# Shaping a Nanobody Against a Sturgeon Interleukin

The starting design is a 115-residue nanobody (VHH) modelled against a largely helical face of an interleukin from the Atlantic sturgeon, Acipenser oxyrinchus oxyrinchus. Every structure and binding effect here is computed, and none is measured.

Target sequence: MSTDIKQLLQCRNPENLEDYYTPEYEPMCEATALRCFSLELDTWLQNYKGENRNQAENHVECFLDTAGYVAEEAQNQSCNKTCEEYDTKKSQQFLHALENFIQESISNK

Starting binder sequence: QVQLQESGGGLVQAGGSLRLSCAVSGILVSNSIMYWYRQAPGKQRELVAIITIGGHTLYADSAKGRFTISRDNTKNTVYLQMDNLKPEDTAVYYCNATTLSGFYWGQGTQVTVSS

The two are predicted to dock like this:
């Protein structure tokens, strides 16, 4: 997951002006955050207008596949948030936050 | 109310085919990441397939080349076409939706593959 996000940060998407719900790391909401990141990253890919779209697709798909396993395992966490309760960020800030989230998630395991 | 209703499971001989359906109400499948999971007795639930909002499909290694996830946005329904079934595919199959408002499960449909 983290390696794929580092690669996505090299994929400039200057025409993407959308706001993306961007979870902050909270141990009790890890599954919810991963589901929100998955949904928003899928939207990010649909809005991708940069070069090397096939490369961006491959990294997003790798993330989505891995996140599907992890989010299902974490379903029983005590988290009542929806994705819409998180602040939003633009494309590059969103991807940076996702990378930081993954690093923090790994560090806390 | 969000509802996911699986159907199409049953008993089939090895090498046979089944098509599972997941009829969805209360949300749009076109605005959701849709998943198929399965769980065999005594095993952890495992991912089978994903269809993204953009329509990209992803498969677990056990499903590649044999299973096909698809959706029909006008019927608000997701499908899993399962070909060349093996006894190891015997499980309860669940659909799941991830949306901005929540994470929703169906109740599952049993697939049994006899040798």
């Amino acid at each position: 997951m983290s390696t794929d996000i580092k690669q996505l940060l090299q994929c400039r998407n200057p025409e993407n002006l959308e706001d993306y719900y961007t979870p902050e790391y909270e141990p009790m909401c890890e599954a919810t955050a991963l589901r929100c990141f998955s949904l928003e990253l899928d939207t990010w890919l649909q809005n991708y207008k940069g070069e090397n779209r096939n490369q961006a697709e491959n990294h997003v798909e790798c993330f989505l596949d891995t996140a599907g396993y992890v989010a299902e395992e974490a379903q029983n966490q005590s988290c009542n948030k929806t994705c819409e309760e998180y602040d939003t960020k633009k494309s590059q800030q969103f991807l940076h936050a996702l990378e930081n989230f993954i690093q923090e998630s790994i560090s806390n395991k | 109310q969000v509802q996911l209703q699986e159907s199409g499971g049953g008993l089939v001989q090895a090498g046979g085919s089944l098509r599972l359906s997941c009829a969805v109400s209360g949300i749009l499948v076109s605005n959701s990441i849709m998943y198929w999971y399965r769980q065999a007795p005594g095993k952890q639930r495992e991912l089978v397939a994903i269809i993204t909002i953009g329509g990209h499909t992803l498969y677990a290694d056990s499903a590649k080349g044999r299973f096909t996830i698809s959706r029909d946005n006008t019927k608000n329904t997701v499908y899993l076409q399962m070909d060349n079934l093996k006894p190891e595919d015997t499980a309860v199959y669940y659909c799941n939706a991830t949306t901005l408002s929540g994470f929703y499960w169906g109740q599952g449909t049993q697939v049994t593959v006899s040798s």

Residues are numbered sequentially along each chain, not by an antibody scheme. In the binder's CDR1, I33 rests on target S38 and L39. In CDR2, T52 and I53 meet target D42, with I53 also touching target L39, while H56 and L58 reach target E57 and E61. In CDR3, T98 and F103 lie against target R35, and L100 sits among target Y21, L39, C83 and E84. Framework residues Y37, R45, L47 and W105 cover the target's helical stretch from G68 to Q75.

## The CDR2 and CDR3 contacts

Variant 1 introduces G to E at position 54 and F to L at position 103, and the result is a steep decline in predicted binding. Binder G54 only grazes target D42 and Q46, while F103 lies against target R35. The variant has no reliable placement on the target, so any explanation is an inference. Glutamate may be repelled by target D42, and leucine lacks the flat ring that suits an arginine neighbour.

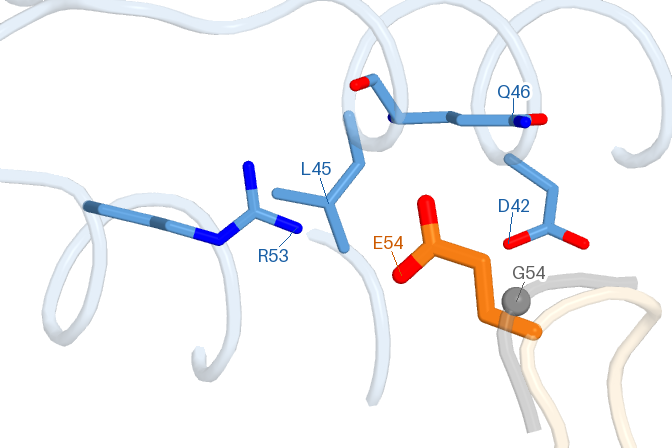
G to E at position 54, with the old side chain gray, the new one orange, and target D42, L45, Q46 and R53 blue. The close-ups each come from a single predicted structure, whose polar contacts are dashed; the text follows the consensus of the predictions, so the two can differ.

With H to L at position 56 and L to E at position 100, predicted binding weakens sharply in variant 2. In the starting design, H56 hydrogen-bonds to target E57, and L100 combines side-chain packing with a backbone hydrogen bond to target C83. No dependable complex emerges. Leucine cannot replace the histidine's bond, and glutamate would bring charge beside target Y21 and L39, so either mutation could be responsible.

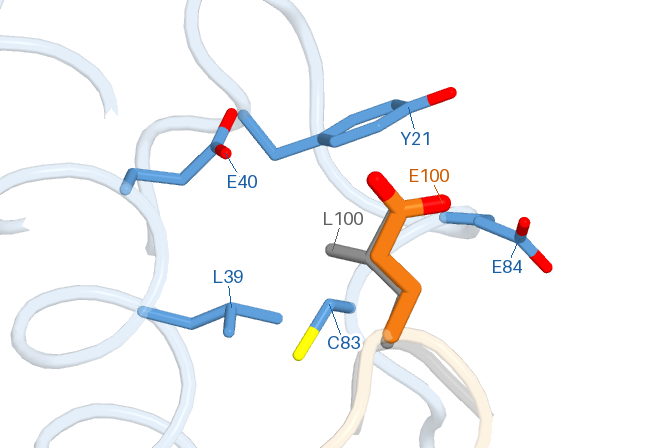
L to E at position 100, laid onto the earlier pose beside target Y21, L39, E40, C83 and E84.

For variant 3, the model suggests that L to F at position 58 and F to S at position 103 greatly hinder recognition of the target. The binding geometry becomes uncertain. A rigid ring may fit poorly where L58 meets target E61, and serine offers little of the surface that F103 lays against target R35. The starting design remains the best design so far.

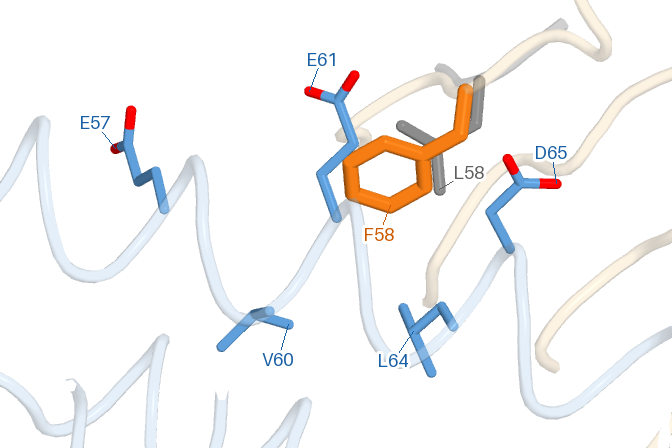
L to F at position 58, near target E57, E61, L64 and D65.

## CDR1, CDR2 and the helices bearing target D42 and E61

Compared with the best design so far, variant 4, carrying N to I at position 31 and I to K at position 53, shows a large gain in predicted affinity. Position 31 makes no lasting contact before or after. At position 53, lysine keeps the backbone hydrogen bond to target D42, packs against that residue, and adds hydrogen bonds to target T43 and the backbone of target L39.

Lysine offers a hydrocarbon stem for packing and a positive, hydrogen-bonding tip suited to an acidic neighbourhood. That makes it the likelier contributor, although the pair is never separated. Both mutations are carried forward.

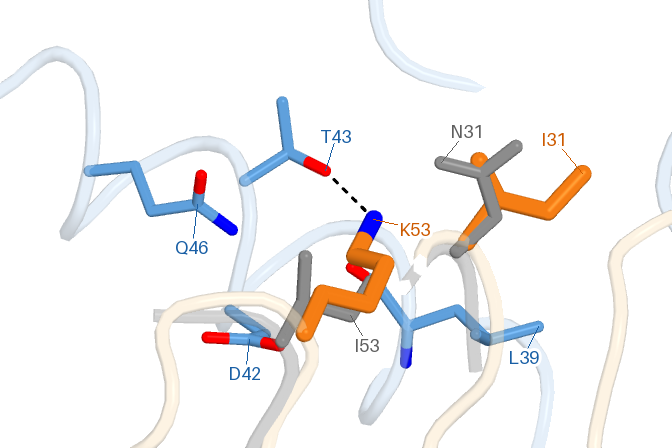
I to K at position 53 and N to I at position 31, with target L39, D42, T43 and Q46.

Introduce K to L at position 53 and T to M at position 98, as variant 5 does, and predicted binding falls a long way. In the best design so far, T98 hydrogen-bonds to target R35 and touches target L39. The variant finds no convincing pose. Both mutations replace a hydrogen-bonding side chain with a nonpolar one, and their costs cannot be told apart.

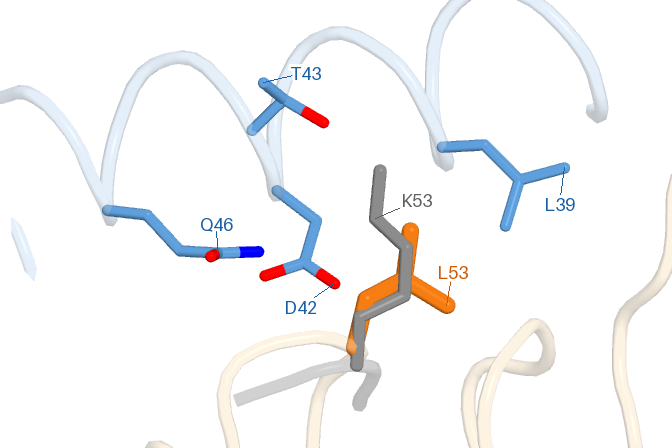
K to L at position 53, beside target L39, D42, T43 and Q46.

With H to N at position 56 and L to K at position 58, modelled binding is much weaker in variant 6. The shorter N56 loses the hydrogen bond to target E57 and only skims the surface. K58 keeps contact with target E61 but trades target L64 for C62 and D65. Elsewhere, binder I33 and Y35 gain contacts, while Y37 and T98 lose hydrogen bonds to target R35. Placing a positive charge near acidic residues is apparently not enough to offset these losses.

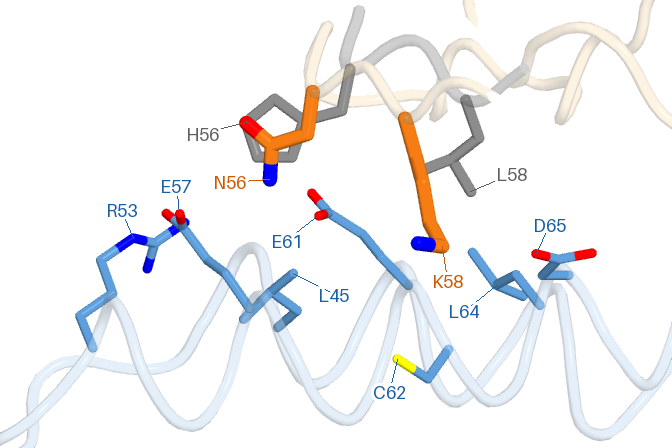
L to K at position 58 and H to N at position 56, with target E57, E61, C62, L64 and D65.

The model suggests that variant 7, with K to L at position 53 and H to R at position 56, recognizes the target far less well. Arginine could in principle replace histidine as a partner for target E57, but no trustworthy complex is available to show it. As in variant 5, leucine removes the lysine tip near target T43, a plausible shared cause.

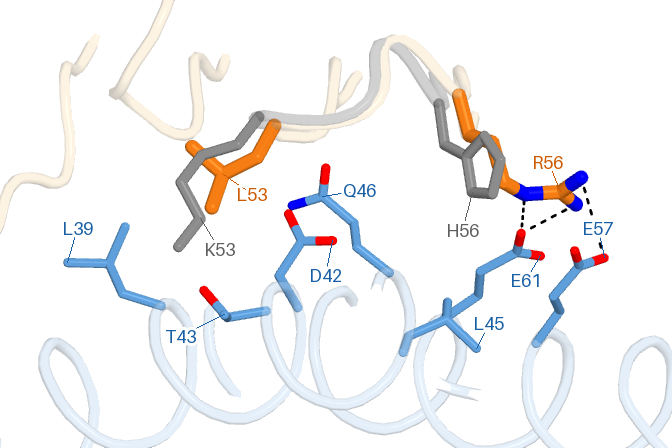
K to L at position 53 and H to R at position 56, with target D42, T43, E57 and E61.

Relative to the best design so far, variant 8, carrying I to L at position 33 and L to V at position 58, shows a gain in computed affinity. L33 retains the contacts with target S38 and L39 and also reaches D42. The smaller V58 stays on target E61 and touches D65 in place of L64.

Binder I50 now meets target L64, K53 meets target Q46, and F103 meets target C36, although the hydrogen bonds from K53 to target L39 and from T98 to target R35 disappear. Reshaping two nonpolar side chains may let the surfaces settle together more closely. Both mutations are kept.

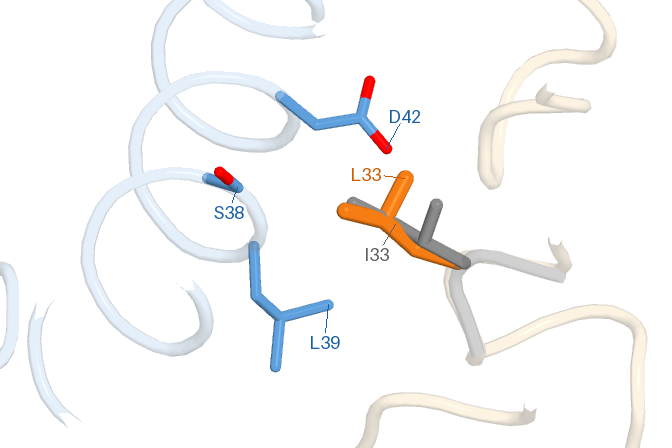
I to L at position 33, against target S38, L39 and D42.

## The patch around target C83 and the neighbouring helices

Variant 9 brings in I to T at position 50 and S to D at position 101, and what follows is a large drop in predicted binding. Beforehand, I50 packs against target L64, and S101 lies at the fringe of target T82 and E84. The new complex cannot be placed with confidence. Threonine may cover the target leucine less well, and aspartate may be repelled by target E84.

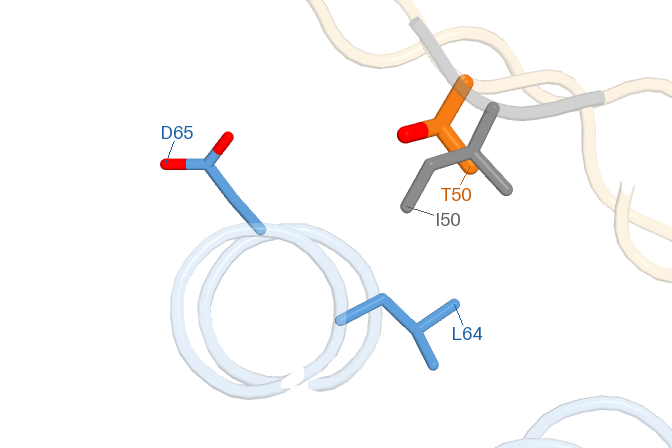
I to T at position 50, beside target L64 and D65.

With V to L at position 58 and L to E at position 100, expected binding weakens greatly in variant 10. The restored L58 again touches target E61 and L64. E100 keeps contact with target L39 but loses the packing against target Y21 and the backbone bond to target C83, and its charge sits close to target E84. Repulsion probably contributes, though undoing part of variant 8 may also matter.

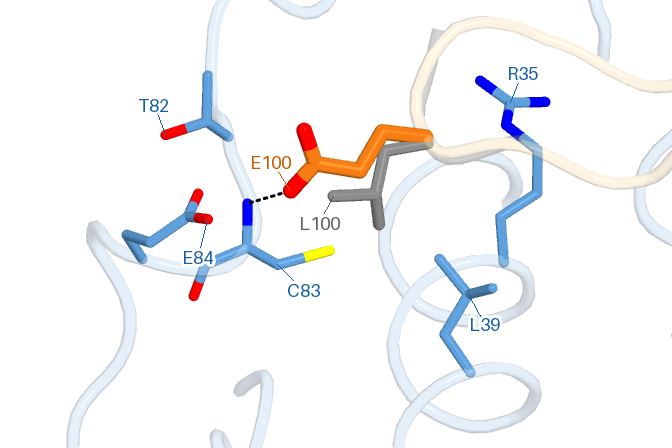
L to E at position 100, with the old binder laid onto the new pose near target L39, T82, C83 and E84.

For variant 11, the model suggests that H to F at position 56 and L to E at position 100 hinder recognition. F56 keeps the histidine's contact with target E57 and adds E61. This time E100 preserves the leucine's packing and forms backbone bonds to both target C83 and E84, which may explain why the loss is milder than in variant 10. Its carboxylate still lies near target E40 and E84, however. A side chain can fit a site in shape while opposing it in charge.

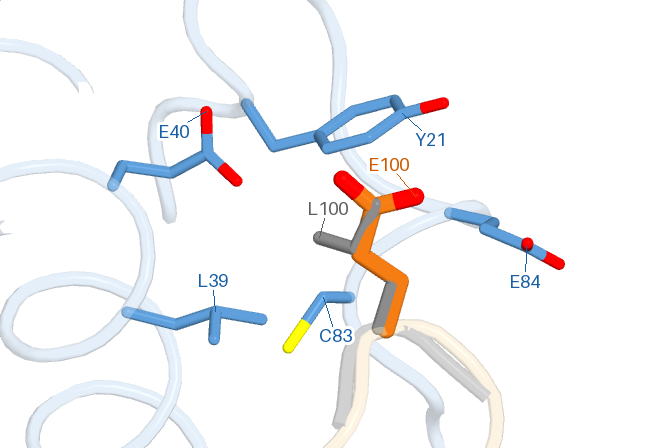
L to E at position 100, among target Y21, L39, E40, C83 and E84.

Set against the best design so far, variant 12, carrying K to N at position 53 and V to H at position 58, shows a large loss of predicted affinity. N53 hydrogen-bonds to target D42 but gives up the bond to target T43 and the packing along L39, D42 and Q46. H58 touches only target E61, and binder I50 loses target L64. Polarity alone seems a poor substitute for lysine's reach, although the histidine may share the cost.

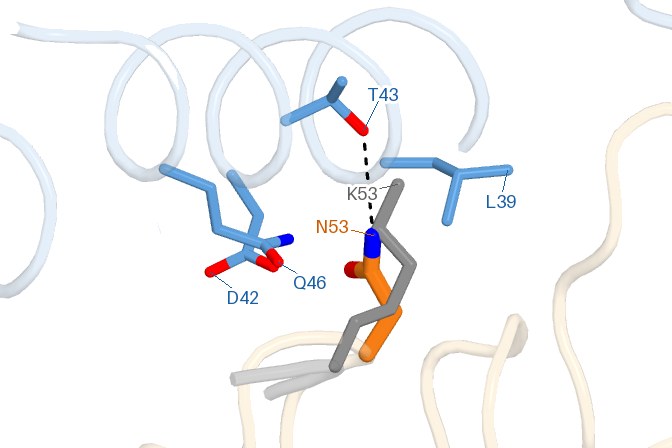
K to N at position 53, beside target L39, D42, T43 and Q46.

Introduce L to T at position 33 and L to I at position 100, and variant 13 shows a severe decline in computed binding. It has no well-defined pose. Threonine offers less nonpolar surface to target L39, while isoleucine branches closer to the backbone and might disturb the bond to target C83. Variant 8 remains the best design so far.

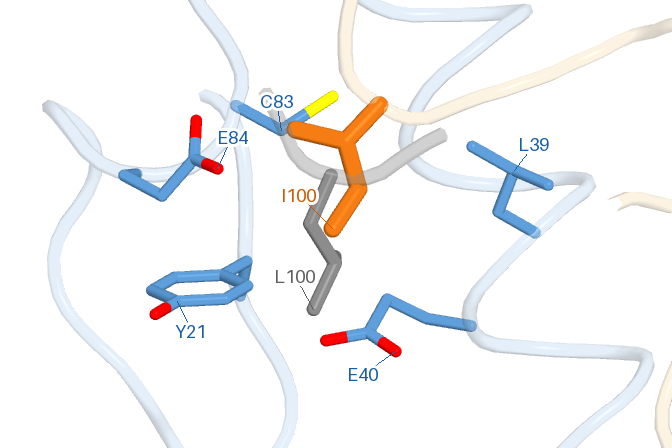
L to I at position 100, among target Y21, L39, E40, C83 and E84.

## The helical face from target T32 to T43

With Y to W at position 35, T to F at position 98 and F to Y at position 103, predicted binding improves in variant 14. Binder W35 packs against target R35, which the tyrosine only brushes. Where T98 touches just target R35, F98 spans target T32, R35, C36, L39 and C83. It takes over the patch previously covered by F103, while Y103 is left faintly touching target Q75.

The whole pose shifts. Binder L33 trades target S38 and D42 for R35, framework R45 and L47 gain contacts with target Q75 and E72, and Y37 loses its bond to target G68. The patch seems to suit an aromatic ring, supplied from either position, but no single mutation can be credited. All three are carried forward.

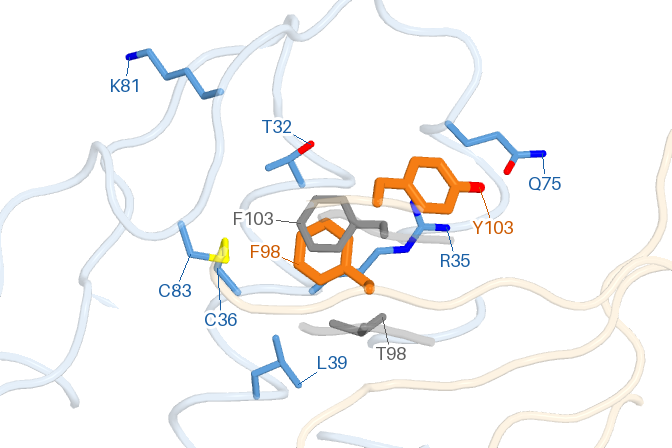
T to F at position 98 and F to Y at position 103, with target T32, R35, C36, L39, Q75 and C83.

The model suggests that L to D at position 33, F to M at position 98 and L to F at position 100 strongly hinder recognition in variant 15. D33 makes a backbone bond to target R35 but puts negative charge near target D42. M98 retains only target T32 and R35. F100 keeps all the leucine's contacts, so those offer no explanation for the loss. Binder W35 and N96 gain contacts, but R45 loses its salt bridge to target E72. Repulsion and thinner packing are plausible causes.

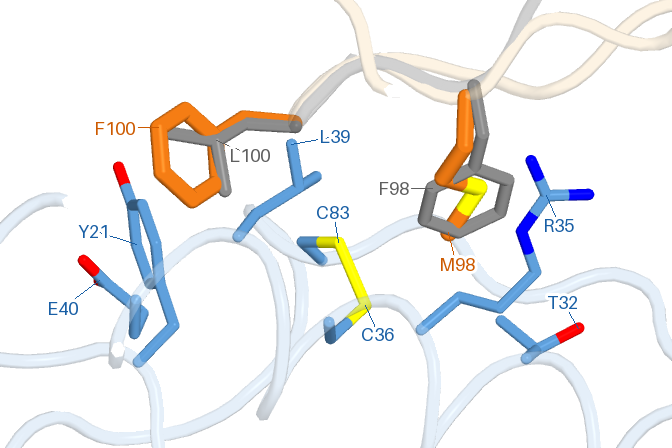
L to F at position 100 and F to M at position 98, with target Y21, T32, R35, C36, L39 and C83.

Compared with the best design so far, variant 16, carrying T to I at position 52, K to G at position 53 and Y to R at position 103, shows a large loss of modelled affinity. I52 packs against target S38, D42 and L64 but lacks threonine's hydrogen bond to D42. G53 scarcely reaches the target, forfeiting the bonds to target D42 and T43, and R103 brings positive charge close to target R35. Binder R45 again loses its salt bridge. Any of these changes could contribute.

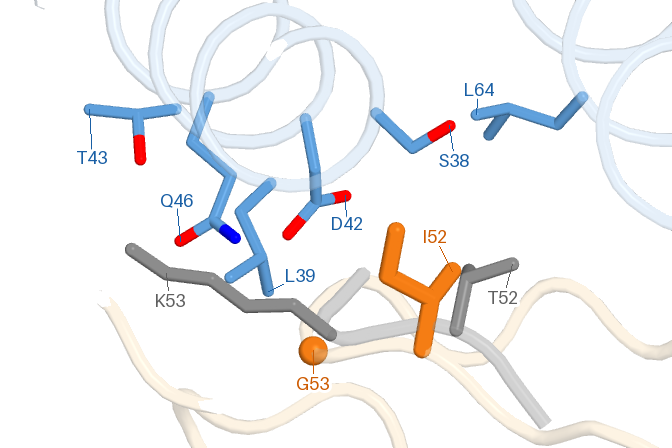
T to I at position 52 and K to G at position 53, with target S38, L39, D42, T43, Q46 and L64.

## The interface as a whole

Variant 14 is the best design overall, with far stronger predicted binding than the start. It carries I31 and K53 from variant 4, L33 and V58 from variant 8, and its own W35, F98 and Y103.

Final binder sequence: QVQLQESGGGLVQAGGSLRLSCAVSGILVSISLMWWYRQAPGKQRELVAIITKGGHTVYADSAKGRFTISRDNTKNTVYLQMDNLKPEDTAVYYCNAFTLSGYYWGQGTQVTVSS

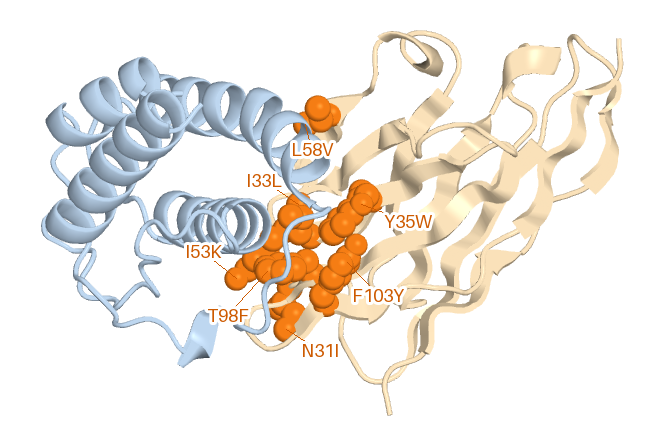
The final complex, with the target pale blue, the binder pale orange, and side chains that differ from the start as orange spheres.

The final interface is modelled with confidence, though mutations always come in groups, so preferences at single positions remain inferences. The predictions favor nonpolar packing around target R35 and L39: leucine at binder position 33, aromatic rings at 35 and 98, and leucine at 100, whose backbone pairs with target C83 and E84.

Beside this core they favor hydrogen-bonding residues, with binder T52 and the G54 backbone engaging target D42, a long K53 reaching target T43, and H56 bonding to target D65. Nonpolar I50 and compact V58 rest on target G68 and D65. The framework also contributes, through R45 paired with target E72 and L47 against target Y69.

The predictions disfavor designs that put acidic side chains at binder positions 33, 54, 100 or 101, near the target's own carboxylates, or arginine at 103, near target R35. They also disfavor those that shorten K53, remove its polar tip, or strip aromatic cover from target R35.